# Substitutions in a nanobody against a PqqD family protein

The target is a PqqD family protein from the TACK group of archaea, and the binder is a 122-residue nanobody.

Target sequence: MLRVLPKKTVKEQIEEEIGYLFDEETGYVYELNETACKIWILAKDGLTDEEIIKRMFQEYAVDKAILERDVKDFLEKLMKYRLVEVIR

Starting design: EVQLQASGGGLVQAGGSLRLSCAASGSSISRYGMAWYRQSPGKERELVAKSFGGYSIYADSVKGRFTISNDAAKNTVDLQMNSLKPEDTAVYYCNAEPIILLNSDDEGDDVWGQGTQVTVSS

In silico complex, binder last:
């Protein structure tokens, strides 16, 4: 069970199909596809990885195993690039 | 592929102003994090400013004096340099940094323009 929140230095421009994150600490820019934008928004609301998976599975016609992998992989990339803080 | 051409350098007295311009061709600047770097003799190239989508960051040494601005219609990125100091003397380089795709492990390479000399006399 994993909960993350955006770092305060990360600014966002989230649109319907695509999003961008700008980290004011580094100046790097990151692109989010449609699925990543949805995960990002739910993570900002404080949902855990399991809660994000459950919410998205209820809303979208997707294979649950693929969704689980995609959510976990995306959250790991957010941590890799230090765009989020892990919350216990 | 983006190509970058920097211009606007020159000699100016301390306290003066210059405006550098970076003209991009081959691709839109909106597809990149755009930046200005500078390099003084015997030193490594250092960040001056970065911008994307209305957001910007600045090196501490230039905050409040320099302003980076993007113009998507002209496909240019400018650096307005006010209150210039002799320490700002350097070759200034425009840089296009690829956006990092969080769905992929692939990262592109930066593209650099040729430098433009700024010399600030005391």

Every structure here is a computed model, and every outcome is judged from the modelled interface, not measured. Numbering is sequential along each chain, not by an antibody scheme.

In the starting design, CDR3 runs alongside a target strand, with binder Ile100 and Leu102 pairing backbone to backbone with target Val29 and Glu31. Their side chains reach target Tyr30 and the helix bearing Phe74 and Tyr81. In CDR2, Phe52, Tyr55 and Ile57 surround target Phe22. Each mutant is built on the incumbent, the best design so far, and compared with it.

## 1. Ile57Asn + Ile99Val

Binder Ile57 rests against target Phe22, Glu24 and Gly27, and Ile99 against target Tyr20 and Val29 through Glu31. The predicted affinity of this pair trails the incumbent's by far. No reliable placement emerges, perhaps because two contacts lose hydrophobic surface at once.

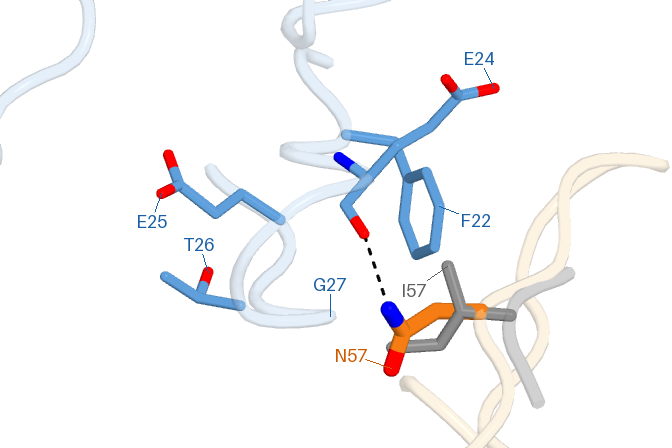
Ile57Asn near target Phe22, Glu24 and Gly27, with the old side chain gray, the new one orange and target residues blue. Dashes in these pictures mark polar contacts in a single prediction; a bond that most other predictions lack is treated as absent in the text.

## 2. Ile57Ala + Ile100Lys

Along with Ile57, this changes binder Ile100, which lies against target Tyr28, Tyr30 and Tyr81. The mutant is predicted to bind much worse. Its position is uncertain. Alanine removes bulk, and lysine's charge may suit the aromatic cluster poorly.

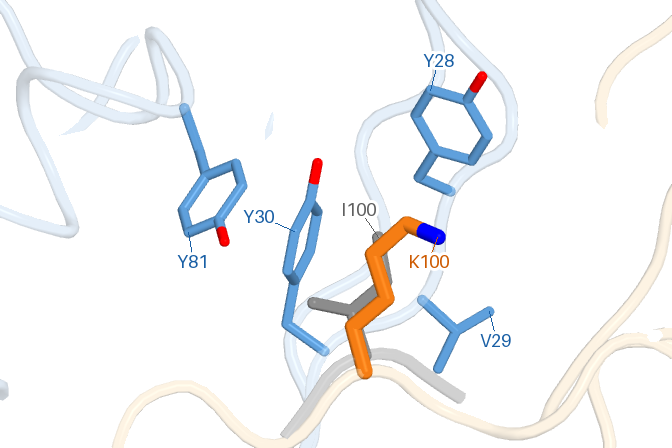
Ile100Lys with target Tyr28, Tyr30 and Tyr81.

## 3. Tyr55Phe + Leu102Ile

Binder Tyr55 touches target Lys11, Gln13 and Phe22 and hydrogen-bonds to the Glu12 backbone. Leu102 meets target Tyr30, Leu32, Phe74, Tyr81 and Leu83. With both substitutions, predicted binding improves, and this becomes the incumbent.

Phe55 keeps its neighbours and trades the Glu12 bond for simple contact. Ile102 keeps the strand pairing but loses Leu83 and a backbone bond to target Lys77. Three hydrogen bonds elsewhere also go, so the gain may reflect better nonpolar fit.

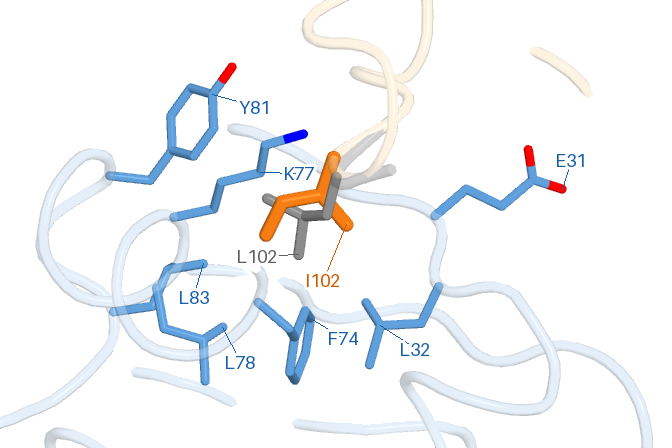
Leu102Ile among target Leu32, Phe74, Tyr81 and Leu83.

## 4. Glu97Leu + Asn103Asp

Binder Glu97 leans on target Tyr28, while Asn103 hydrogen-bonds to target Asn33 and Lys77. Predicted affinity is about the same, and the incumbent stays. Leu97 still meets Tyr28, and Asp103 keeps both partners, losing only the bond to Asn33's backbone.

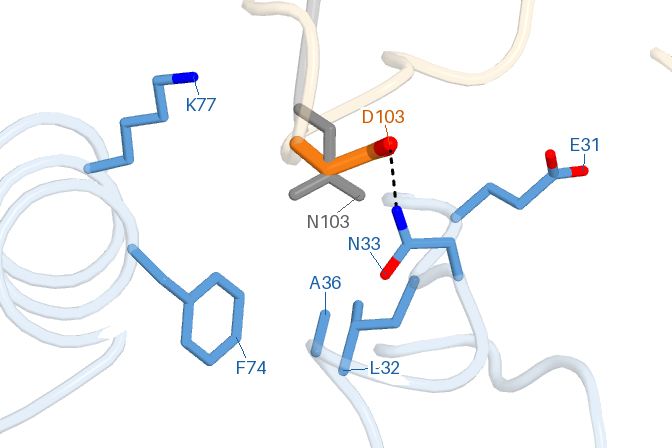
Asn103Asp near target Asn33 and Lys77.

## 5. Phe55Pro + Ile100Thr

Binder Phe55 covers target Lys11 through Gln13 and Phe22, and Ile100 sits among the three target tyrosines. The expected affinity falls far below the incumbent's. No dependable pose results. Proline may distort CDR2 while threonine weakens CDR3's hydrophobic hold.

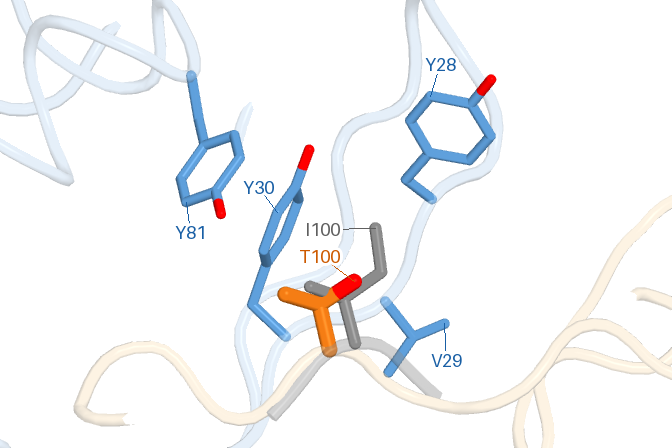
Ile100Thr with target Tyr28, Tyr30 and Tyr81.

## 6. Ile100Thr + Asn103Tyr

The same substitution at the tyrosine cluster joins one at binder Asn103, partner of target Asn33 and Lys77. This mutant is modelled as a much weaker binder. Thr100 keeps the strand pairing but loses target Tyr28. Tyr103 touches target Asn33, Ala36 and Phe74, which apparently cannot offset the lost contact and hydrogen bonds.

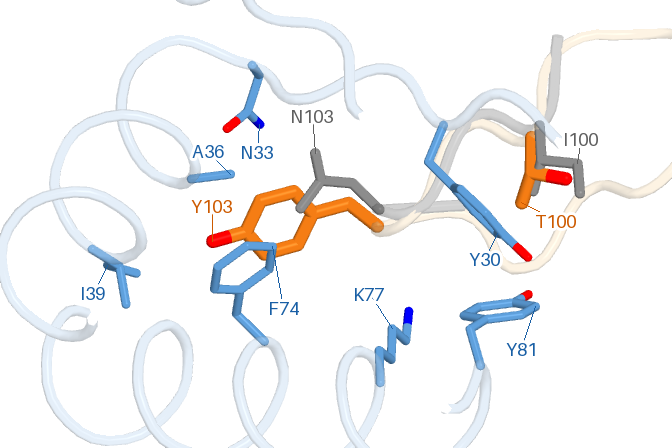
Ile100Thr + Asn103Tyr with target Tyr30, Asn33, Phe74 and Tyr81.

## 7. Phe52Tyr + Leu101Phe

Binder Phe52 contacts target Tyr20, Phe22 and Val29, and Leu101 touches target Glu31. With these substitutions, predicted binding declines sharply. Both positions keep their partners, so the contacts do not explain the drop.

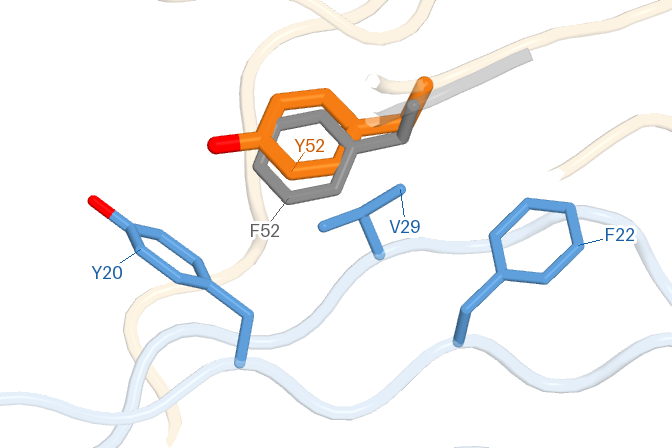
Phe52Tyr beside target Tyr20, Phe22 and Val29.

## 8. Gly33Ala + Ser56Thr

Binder Gly33, in CDR1, only grazes target Val29, as Ser56 does target Phe22. Predicted affinity increases, making this the incumbent. Both contacts remain marginal and offer no explanation, though the added methyl groups might steady the loops.

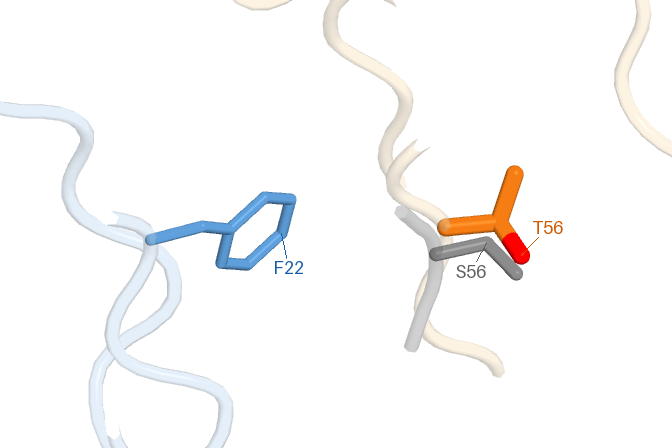
Ser56Thr near target Phe22.

## 9. Phe55His + Leu101Phe

Binder Phe55 spans target Lys11 through Gln13 and Phe22, and Leu101 adjoins target Glu31. The pair's computed affinity lies far behind the incumbent's. Phe101 still touches Glu31, but His55 moves to target Gln13 and Tyr20 and hydrogen-bonds to Glu15. Contacts shift elsewhere too, suggesting a less favourable seating.

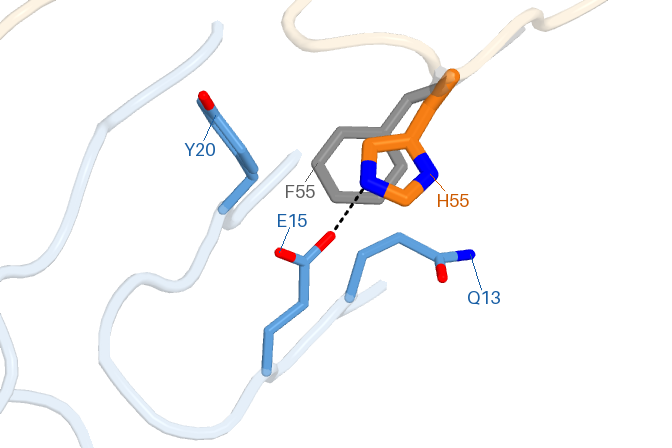
Phe55His with target Gln13, Glu15 and Tyr20, the old binder laid onto the new pose.

## 10. Phe55Tyr + Asp105Trp

Position 55, beside target Phe22, reverts to tyrosine. Binder Asp105 forms a salt bridge with target Lys80 and a hydrogen bond with Tyr81. The mutant is predicted to bind far worse. It cannot be placed with confidence. Since the starting design accommodates Tyr55, replacing a charged partner with bulky tryptophan is the likelier cause.

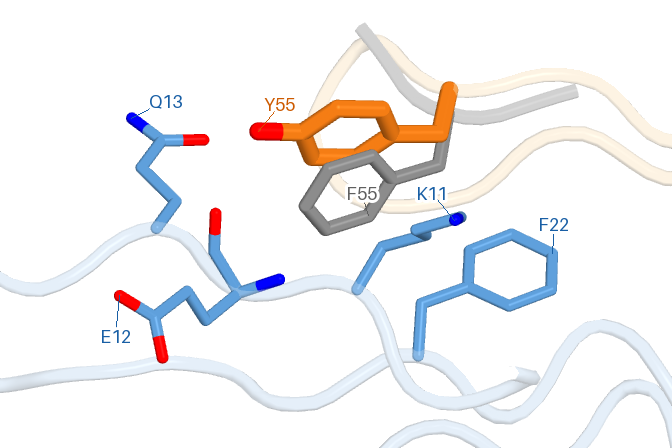
Phe55Tyr with target Lys11, Glu12, Gln13 and Phe22, the mutant laid onto the earlier design's pose.

## 11. Ile99Asn + Asp105Tyr

Binder Ile99 lies along target Val29 through Glu31, and Asp105 engages target Lys80 and Tyr81. Once both are replaced, modelled binding drops steeply. Asn99 retains only Val29, and Tyr105 finds no lasting partner. The lost packing and salt bridge may both matter.

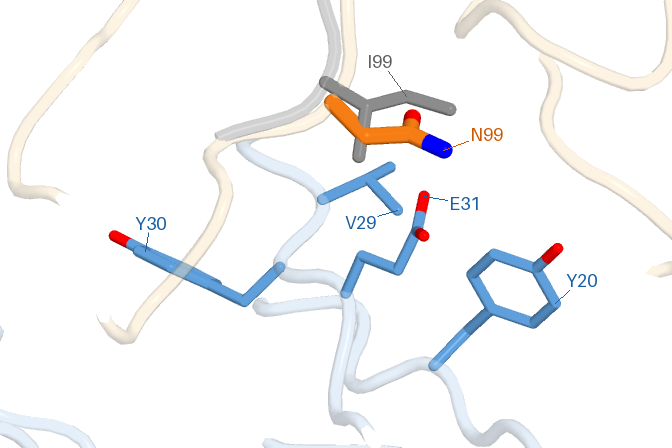
Ile99Asn near target Val29, Tyr30 and Glu31.

## 12. Ile57Leu + Asn103Ile

Binder Ile57 touches target Phe22 and Glu24, and Asn103 bonds to target Asn33 and Lys77. Predicted affinity is maintained, and the incumbent stays. Leu57 keeps Phe22 alone, and Ile103 only its backbone bond to Lys77. The Glu24 and Asn33 contacts therefore seem dispensable.

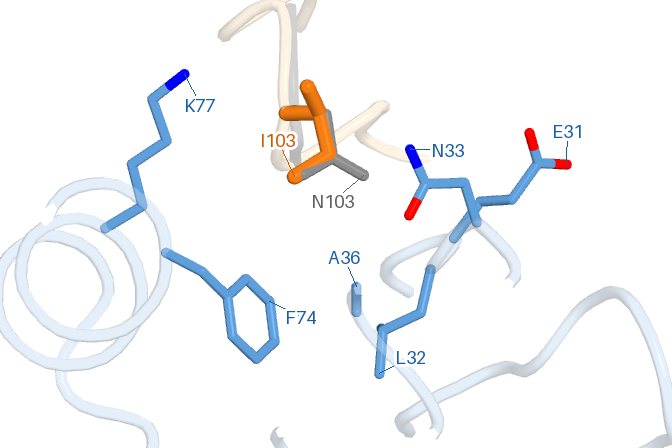
Asn103Ile near target Asn33 and Lys77.

## 13. Glu97Leu + Asn103Asp

The pair from mutant 4 returns, now alongside Ala33 and Thr56. Binder Glu97 still meets target Tyr28, and Asn103 target Asn33 and Lys77. The predicted affinity exceeds the incumbent's, and the pair is carried forward.

Leu97 offers Tyr28 a nonpolar neighbour, while Asp103 keeps only a hydrogen bond to Asn33. The contacts do not explain why the pair helps only now, but the background may matter.

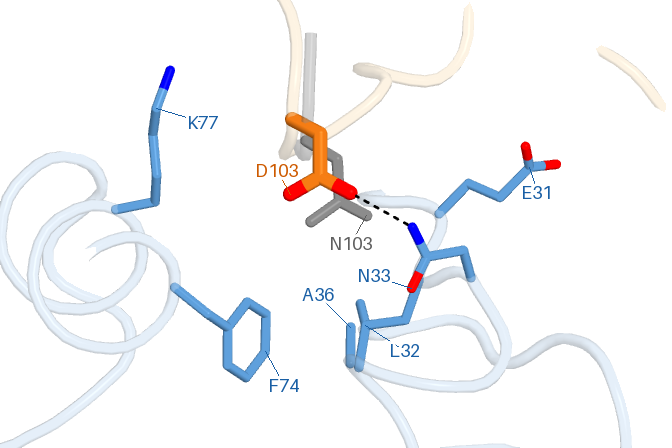
Asn103Asp with target Asn33, Phe74 and Lys77.

## 14. Ile100Thr + Ser104Ile

Binder Ile100 contacts target Tyr28, Tyr30 and Tyr81, whereas Ser104 just brushes target Lys77. This mutant is expected to bind worse. Ile104 remains peripheral, and Thr100 again loses Tyr28, pointing to the smaller, more polar threonine as the likely cost.

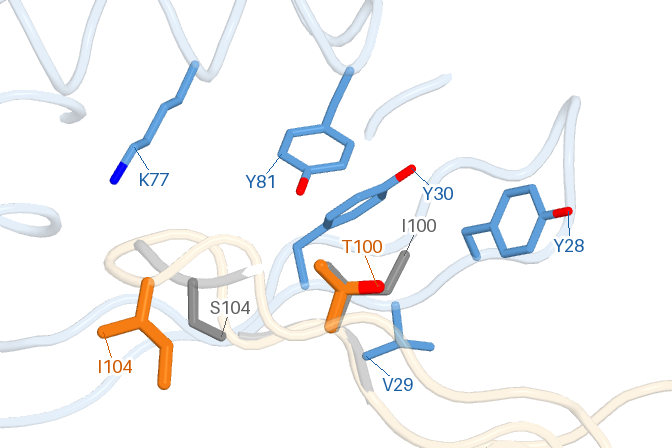
Ile100Thr + Ser104Ile with target Tyr28, Tyr30, Lys77 and Tyr81.

## 15. Leu97Pro + Ile102Val

Binder Leu97 rests on target Tyr28, and Ile102 on target Phe74 and Tyr81. With these substitutions, predicted binding declines greatly. Pro97 has no stable contact. Val102 keeps the strand pairing and Phe74 but trades Tyr81 for target Tyr30, Leu32 and Lys77. Binder Glu107 also loses its bond to Tyr81, so CDR3 may have been reshaped.

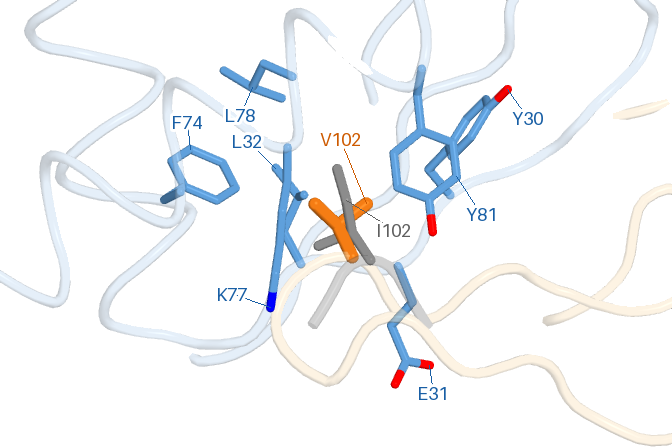
Ile102Val among target Tyr30, Leu32, Phe74 and Tyr81.

## 16. Lys50Arg + Ile57Leu

Binder Lys50 touches target Gly27, and Ile57 target Phe22 and Glu24. Computed affinity holds steady, leaving the incumbent in place. Arg50 keeps Gly27 and Leu57 keeps Phe22, so these conservative changes seem to preserve what matters.

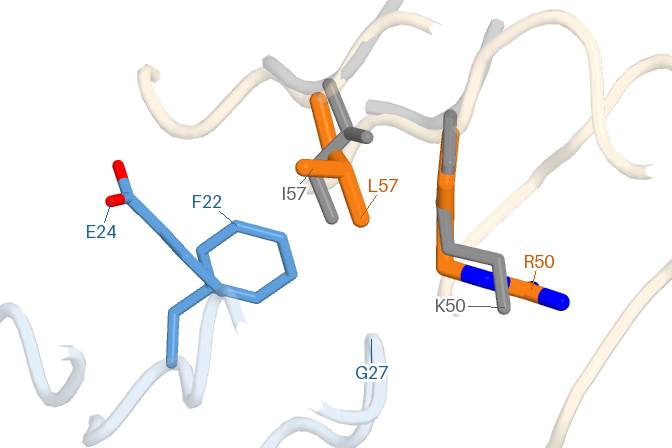
Lys50Arg + Ile57Leu with target Phe22, Glu24 and Gly27.

## 17. Phe52Tyr + Phe55Gly

Binder Phe52 meets target Tyr20 and Val29, and Phe55 covers target Lys11 through Gln13 and Phe22. The pair's predicted affinity trails the incumbent's widely. Tyr52 exchanges Tyr20 for Phe22, Gly55 scarcely reaches Gln13, and binder Ile100 loses target Tyr81. Removing the ring at 55 probably unsettles the wider interface.

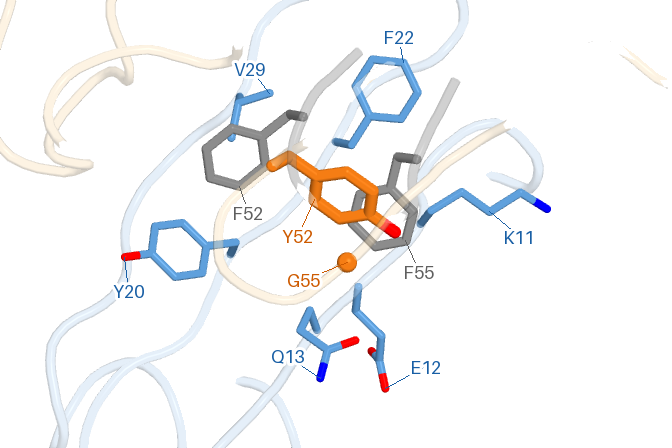
Phe52Tyr + Phe55Gly with target Gln13, Tyr20, Phe22 and Val29.

## 18. Phe55Leu + Ile100Val

Binder Phe55, against target Lys11 through Gln13 and Phe22, and Ile100, against the three target tyrosines, both become smaller. The mutant is predicted to bind worse. Val100 keeps all its partners, but Leu55 loses Glu12 and Gln13. Both stay hydrophobic yet probably fill their sites less fully.

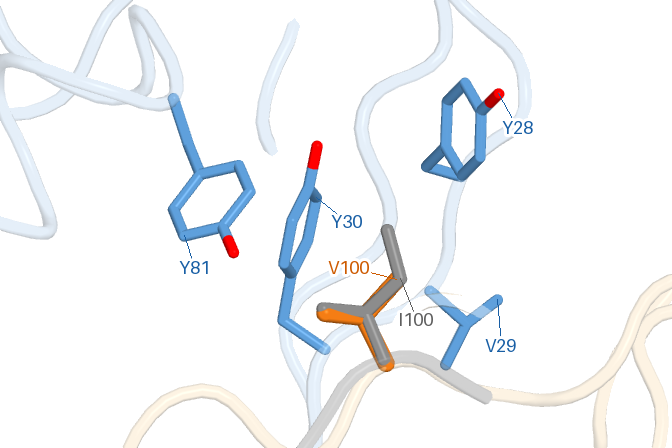
Ile100Val with target Tyr28, Tyr30 and Tyr81.

## The final design and what the target wants

Mutant 13 is the best overall, carrying Gly33Ala, Tyr55Phe, Ser56Thr, Glu97Leu, Leu102Ile and Asn103Asp. Its interface is modelled with confidence, and its predicted binding is far better than the starting design's.

Final sequence: EVQLQASGGGLVQAGGSLRLSCAASGSSISRYAMAWYRQSPGKERELVAKSFGGFTIYADSVKGRFTISNDAAKNTVDLQMNSLKPEDTAVYYCNALPIILIDSDDEGDDVWGQGTQVTVSS

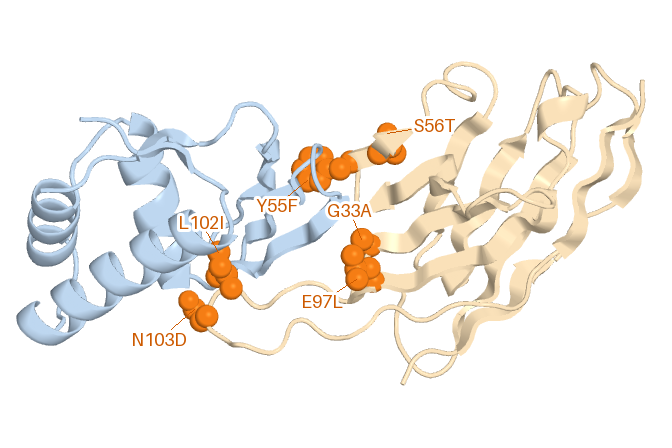
The final complex, target pale blue and binder pale orange, with side chains that differ from the start as orange spheres.

Because substitutions come in pairs, individual preferences remain inferences. The predictions favor a CDR3 that pairs with the backbone of target Val29 and Glu31 and presents hydrophobic side chains: Leu97 at Tyr28, Ile99 along the strand, Ile100 among Tyr28, Tyr30 and Tyr81, and Ile102 against Phe74 and Tyr81. In CDR2, they favor Phe52 at target Tyr20 and Val29, Phe55 across Lys11 through Gln13 and Phe22, and isoleucine or leucine at 57. Binder positions 50 and 103 appear more tolerant.

The predictions argue against smaller or more polar side chains at binder 55, 57, 99 and 100, and against proline at 55 or 97. Tyrosine at 52, phenylalanine at 101 and aromatics in place of Asp105 are also best avoided, as each appears only in mutants predicted to bind far worse.